Student: The target is CesD2 from Enterobacterales: MVDTFNDEVLNHYLEQKGYTIQKEFLCGSAFFIGWRIETSFFSLAYRLDEQELILCSFEARNQTGLNGPVLSLTRLLEELYHHFSGIKKISAMKSKIGSDSERQKREELFNYFIRKGAVQQETEDGIWFVMNVNS

The starting nanobody, numbered sequentially along its chain, is: EVQLVESGGGLVQPGGSLTLSCAASGFTIRRKILAWYRQAPGKKRELVAAIDNKLYTYYMDSVKGRFTISRDNAKNSVYLQMNSLRAEDTAVYYCARISVALKGPDSWGQGTLVTVSS

Here is the predicted structure of the unmutated complex.
Amino acid sequence: MVDTFNDEVLNHYLEQKGYTIQKEFLCGSAFFIGWRIETSFFSLAYRLDEQELILCSFEARNQTGLNGPVLSLTRLLEELYHHFSGIKKISAMKSKIGSDSERQKREELFNYFIRKGAVQQETEDGIWFVMNVNS
Amino acid sequence: EVQLVESGGGLVQPGGSLTLSCAASGFTIRRKILAWYRQAPGKKRELVAAIDNKLYTYYMDSVKGRFTISRDNAKNSVYLQMNSLRAEDTAVYYCARISVALKGPDSWGQGTLVTVSS
Repeated sequence: MVDTFNDEVLNHYLEQKGYTIQKEFLCGSAFFIGWRIETSFFSLAYRLDEQELILCSFEARNQTGLNGPVLSLTRLLEELYHHFSGIKKISAMKSKIGSDSERQKREELFNYFIRKGAVQQETEDGIWFVMNVNS
Repeated sequence: EVQLVESGGGLVQPGGSLTLSCAASGFTIRRKILAWYRQAPGKKRELVAAIDNKLYTYYMDSVKGRFTISRDNAKNSVYLQMNSLRAEDTAVYYCARISVALKGPDSWGQGTLVTVSS
């Protein structure tokens, strides 16, 4: 019997914790392109590529001016990689897209990653922040 | 800078075949979703085929079984094999990089013309 870590297992756990998980489709088609978590603090698009959790977009929701969205996401990510040893990497690409407020929230997230030992990698596809976990 | 350059278009008779190539530069396609779109004169651009980083694919109904999308990460390229071509396949074909955040293209090539005519 083979224990497999995959999207189904990850998303089942998230749903049991009360998160709403939605499929994202390429506009105008049924082609699946990723998952989305919607919370009162943030909206996160992600893909799971074997043992790498790829953060595709992070959109903070307007709250009472506190840094709740970043803390909420980082707590979730820590819960996930502590629970799932199958997650070996968490990565996100640096993006200049969005308002000044949205870019500031992404910078806070990246600073958190750096404090936790993530490295900024300059690659052919741009600047990536990569956090190695569960090694 | 991000670039997508299509090639391989041309004039072909009905029932013929063509292979389109899309060379990417300024980014690596490994983690990306890539797609082919086409636009016939006077019509809106439409999604033809897509491929993700895990090699799952999508095809519009009218090309299923005739067209095959593929990728070669080592060559940083995406391909569209077009078989059994029909007159309605005549269009400019565009390679695109897909953004999950936008649920659609964030980069386009200049396009390559495919003409299917007797």

Tutor: All structures and binding effects here are computed predictions, not measurements.

Student: The first design is D52R. The binder's D52, in CDR2, rests on target F31 and forms a salt bridge with R47. Does the variant lose or gain affinity?

Tutor: It gains predicted affinity and becomes the parent sequence. R52 lies against target F32, I33 and R47 and hydrogen-bonds to the F32 backbone. These contacts, or simply removing aspartate, may outweigh having two positive charges close together.

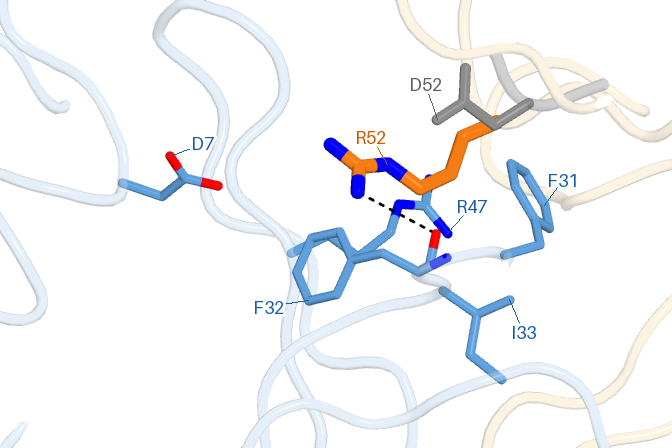
D52R, with the old side chain gray, the new one orange, and target residues including F31, F32, I33 and R47 blue. Only one of the repeated predictions is pictured each time, with dashes for its possible hydrogen bonds; some don't hold up in repeat predictions, and the text doesn't count them.

Student: Do R31Y and I51V strengthen the binder's hold? R31, in CDR1, pairs with target E52, hydrogen-bonds to Q121 and touches I54, S91 and W128. Binder I51 only grazes target F31.

Tutor: No, predicted binding gets weaker. Y31 still touches target I54 and W128 but loses E52, S91 and Q121, while V51 remains peripheral. Losing arginine's polar contacts is the likelier cause, though neither mutation is tested alone.

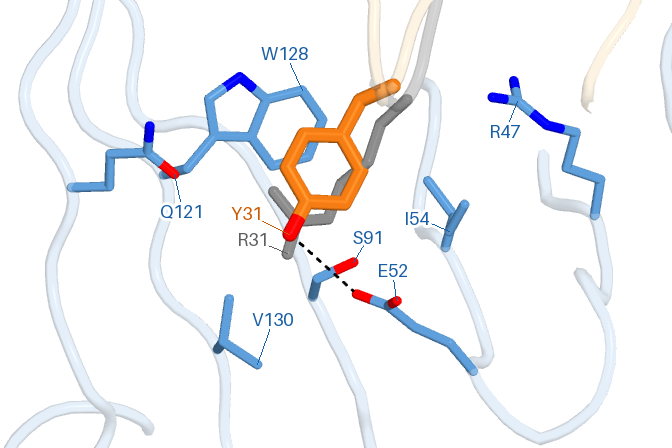
R31Y among target residues including E52, I54, Q121 and W128.

Student: Tell me whether K32R with G104L gains or loses affinity. Binder K32 hardly reaches target R47, M93 and W128, and G104, in CDR3, just brushes target L26.

Tutor: It gains affinity in the model, and both mutations join the parent sequence. R32 leans on target M93 and forms a salt bridge with D125, while L104 meets target C27. The charge pair, the added nonpolar contact or both could be responsible.

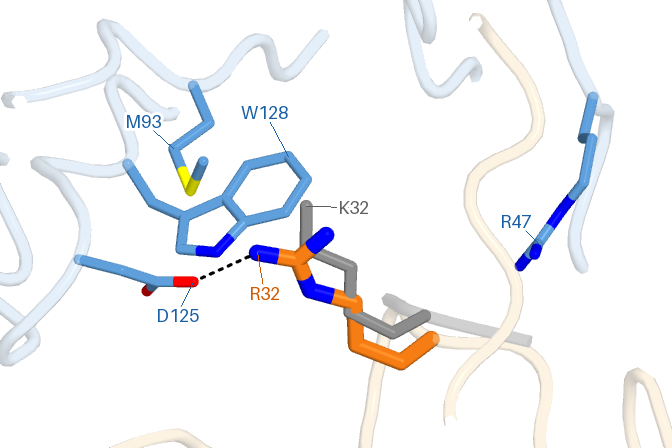
K32R beside target R47, M93, D125 and W128.

Student: What does F27K do to binding? This CDR1 phenylalanine only skims target T123 and D125.

Tutor: It weakens predicted binding. K27 scarcely meets target T123, and binder E1 and G26 lose their backbone hydrogen bonds to target E124. The ring may help shape the loop that presents those backbone atoms.

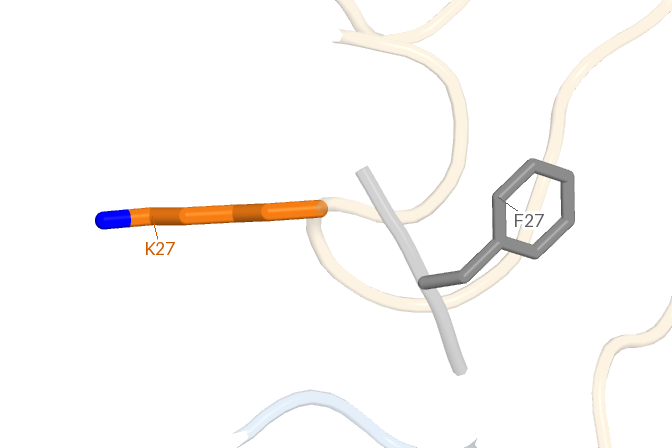
F27K, with the old binder overlaid on the new pose and no target residue near enough to draw.

Student: What happens when the binder carries the reversions R32K and R52D? In the parent sequence, R32 engages target M93 and D125, and R52 lies across target F31, F32 and I33.

Tutor: Binding is expected to deteriorate sharply. Both replacements make only glancing contact, and the salt bridge from position 32 to target D125 disappears. Loosening two patches at once may explain the size of the drop.

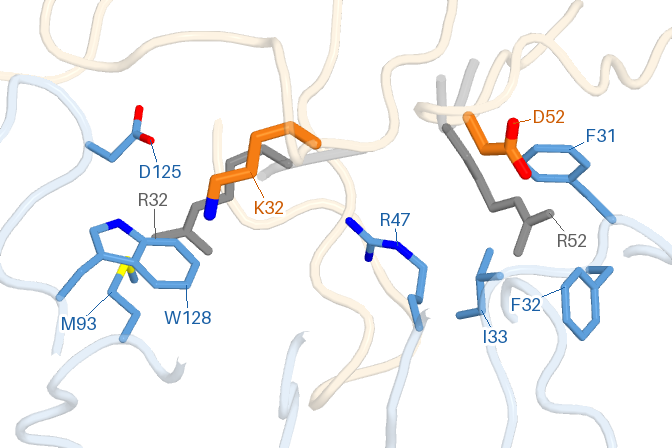
R52D and R32K with target residues including F31, F32, M93 and D125.

Student: Does A50M with V100M lose or gain affinity relative to the parent sequence? A50, in CDR2, touches target F31, and V100, in CDR3, touches target I33 and C56.

Tutor: Neither gain nor loss is predicted, so the parent sequence stays. M50 additionally reaches target L26 and I33, and M100 keeps valine's partners. Binder I33 and R52 lose contact with target F31, so the added bulk may merely redistribute the packing.

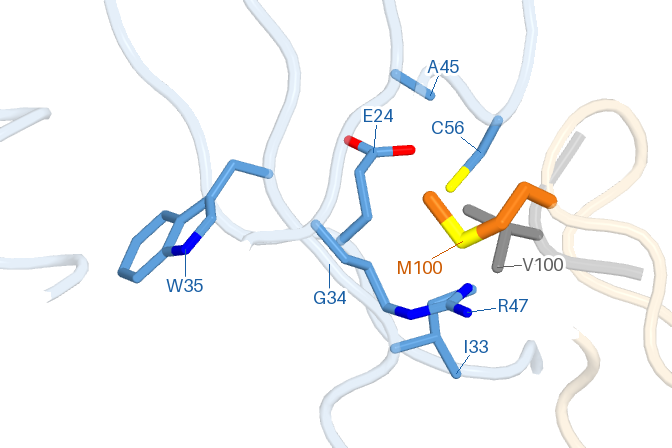
V100M near target residues including I33, W35 and C56.

Student: Do R52D and Y58E strengthen binding? R52 covers target F31, F32 and I33, while Y58, also in CDR2, rests on target A30 and F31.

Tutor: No, modelled binding gets much weaker. D52 pairs with target R47 but gives up arginine's hydrophobic partners, and E58 keeps only target F31. Carboxylates are costly to strip of water, which may make both poor neighbors for this nonpolar patch.

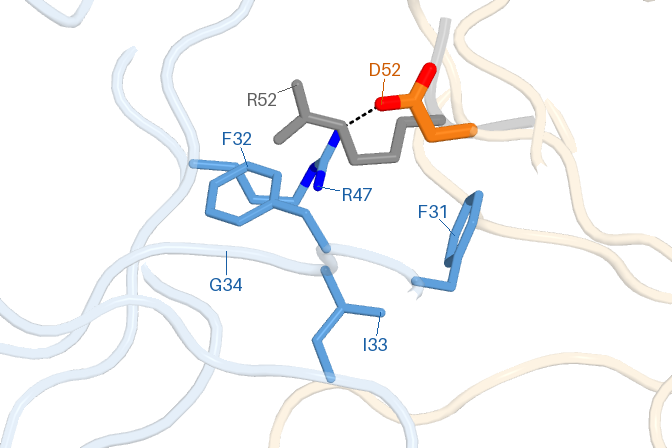
R52D beside target F31, F32, I33, G34 and R47.

Student: Tell me whether R52M with N53Y gains or loses affinity. R52 sits on that same patch, and binder N53 is only just in reach of target D49.

Tutor: It loses predicted affinity. M52 touches target F32 and R47 but not F31 or I33. Y53 lies against target R47 and D49, hydrogen-bonding to R47. The new contacts apparently fail to repay those lost, but either mutation could be at fault.

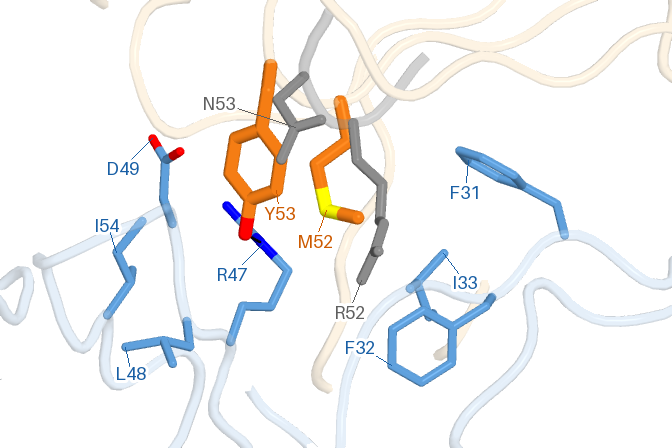
R52M and N53Y with target residues including F32, R47 and D49.

Student: What do R52G and Y56N do to binding? In CDR2, R52 and Y56 both contact target F31 and F32, and R52 also reaches target I33.

Tutor: They strengthen predicted binding, and both enter the parent sequence. G52 makes little contact, while N56 stays on target F31 and hydrogen-bonds to the F32 backbone. Glycine may leave room for asparagine to settle, though their effects aren't separated. Arginine at 52 evidently isn't essential.

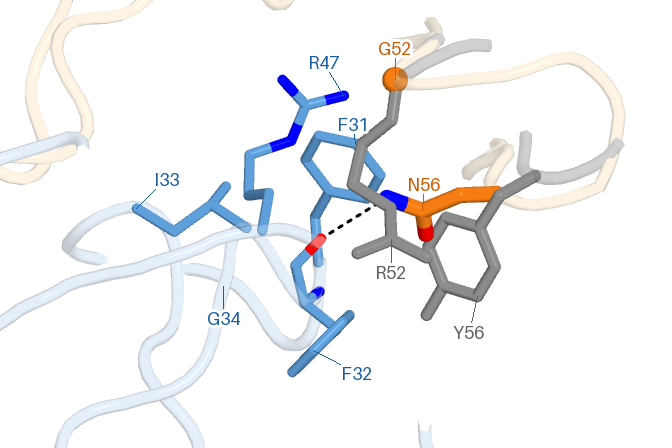
R52G and Y56N near target F31, F32, I33, G34 and R47.

Student: What happens with V100I and K103P in CDR3? V100 touches target I33 and C56. K103 pairs with target E24, touches I33 and shares a backbone hydrogen bond with C27.

Tutor: Binding is predicted to deteriorate greatly. I100 contacts target C56 and W128, and P103 keeps only the backbone bond. Neither reaches target I33, and proline cannot form the salt bridge, so both losses plausibly contribute.

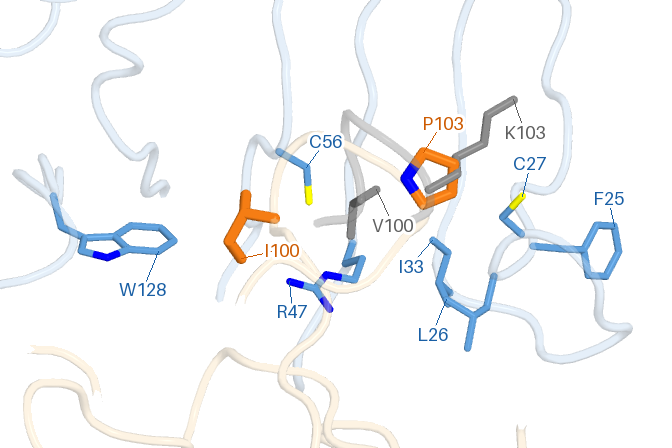
K103P and V100I with target residues including C27, I33, C56 and W128.

Student: Does I33Y with G52D lose or gain affinity? The binder's I33, in CDR1, nestles against target F31, I33 and R47, while G52 merely skirts target F31 and R47.

Tutor: It loses a great deal of predicted affinity. Y33 keeps those partners and adds hydrogen bonds to target R47 and the I33 backbone, but D52 hardly engages, and the backbone bonds to target E124 vanish. The larger ring or the acid may shift the binder.

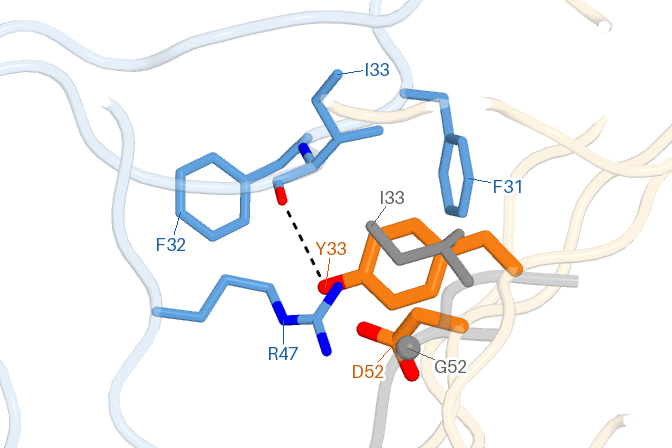
I33Y and G52D beside target F31, F32, I33 and R47.

Student: Do R97N and L104V tighten the hold? In CDR3, R97 forms a salt bridge with target D125, and L104 rests on target C27.

Tutor: No, computed binding gets far weaker. N97 has no stable partner, and V104 only grazes target L26 and C27. The missing charge and the shorter hydrophobic reach are both reasonable suspects.

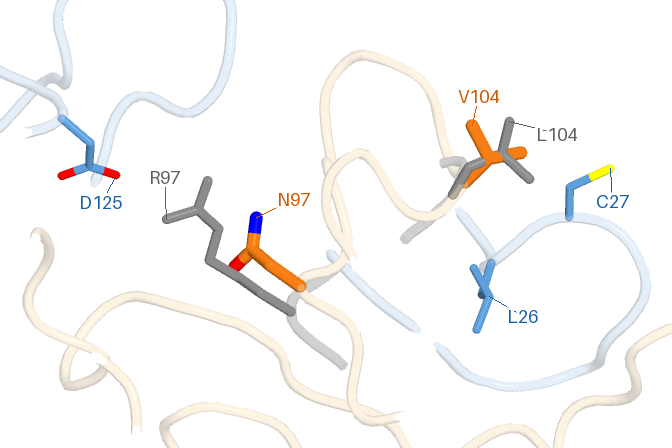
L104V and R97N with target L26, C27 and D125.

Student: Tell me whether Y58D gains or loses affinity. The binder's tyrosine lies on target A30 and F31.

Tutor: It loses heavily in the prediction. D58 retains only target F31, and the binder's backbone bonds to target E124 are lost. This single mutation suggests that the patch prefers a broad ring to a small acid.

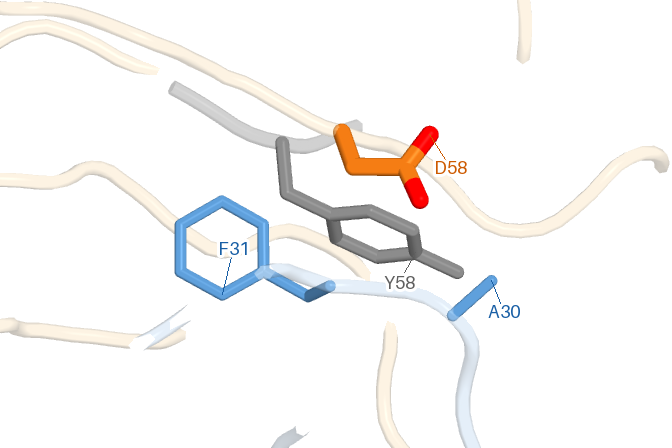
Y58D beside target A30 and F31.

Student: What does A101Y do? This CDR3 alanine lightly brushes target C56 and S57.

Tutor: It greatly weakens predicted binding. Y101 reaches target S57, E59 and I97, but the bonds to target E124 go, as does binder R31's packing against target E52. Accommodating the ring may displace the binder elsewhere.

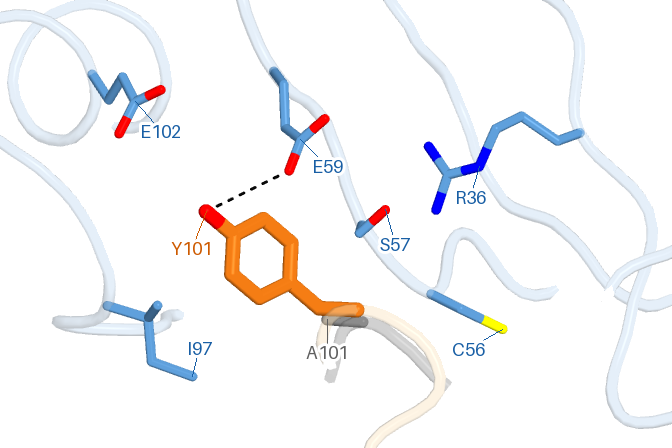
A101Y among target residues including C56, S57, E59 and I97.

Student: What happens when the binder carries G52D alone? Its glycine has only faint contact with target F31 and R47.

Tutor: Binding is expected to deteriorate steeply. D52 forms a salt bridge with target R47, but binder N56 loses both its contact with target F31 and its bond to F32. Aspartate seems to cost its surroundings more than the charge pair returns, consistent with the earlier designs carrying it.

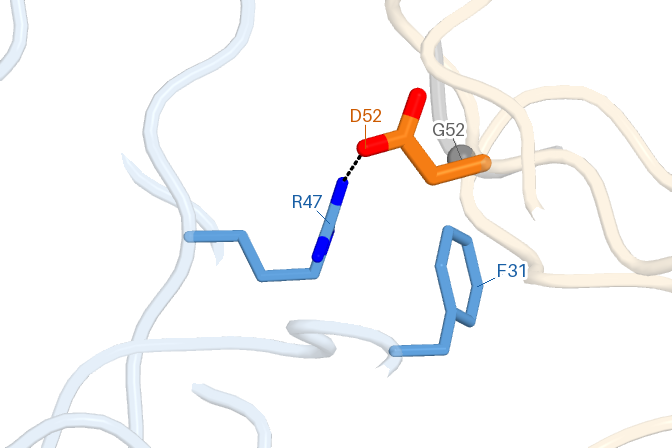
G52D beside target F31 and R47.

Student: Does I98V lose or gain affinity against the parent sequence? I98, in CDR3, sits against target L26.

Tutor: It loses much of its predicted affinity. V98 still touches target L26, binder R31 loses packing against target E52, and CDR2 gains polar contacts. These changes don't explain so large a drop.

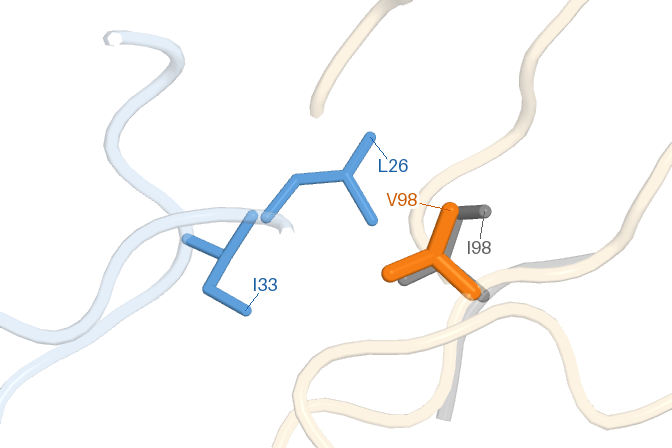
I98V near target L26 and I33.

Student: Does A101G strengthen binding? Binder A101 is at the very edge of contact with target C56 and S57.

Tutor: No, modelled binding gets much weaker. G101 makes the same faint contacts, but binder R32 loses target M93 and binder V100 loses target I33. Since tyrosine also fares poorly, alanine may be small enough to fit while keeping the loop firmer than glycine does.

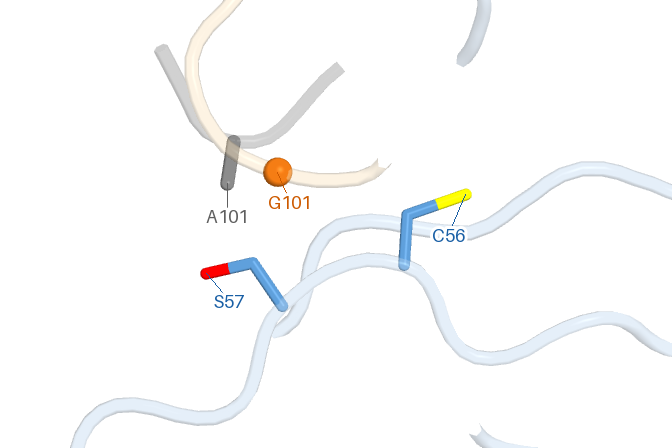
A101G beside target C56 and S57.

Student: Which design is best overall?

Tutor: The one carrying K32R, D52G, Y56N and G104L relative to the start. It has a confidently modelled interface and is predicted to bind far better than the starting nanobody: EVQLVESGGGLVQPGGSLTLSCAASGFTIRRRILAWYRQAPGKKRELVAAIGNKLNTYYMDSVKGRFTISRDNAKNSVYLQMNSLRAEDTAVYYCARISVALKLPDSWGQGTLVTVSS

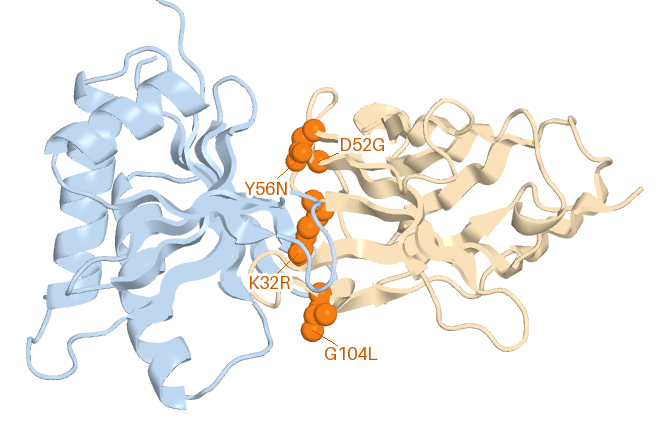
The final complex, with the target pale blue, the binder pale orange and side chains that differ from the start as orange spheres.

Student: What does this target want from a binder?

Tutor: The predictions favor positive side chains facing its acids: binder R30 at target D49 and E52, R31 at target E52, R32 and R97 at target D125, and K103 at target E24. They also favor nonpolar packing, with binder I33 and Y58 on target F31, I98 on target L26, V100 on target I33 and C56, and L104 on target C27. Backbone bonds to target E124 accompany the best design, as does binder G52 paired with N56, which bonds to the target's F32 backbone.

On the binder, they argue against aspartate at 52 or 58, lysine for F27, shortening I98, and swapping A101 for glycine or a bulky ring. An added salt bridge or hydrogen bond often accompanies weaker predicted binding here, so weigh each new contact against what the rest of the interface gives up.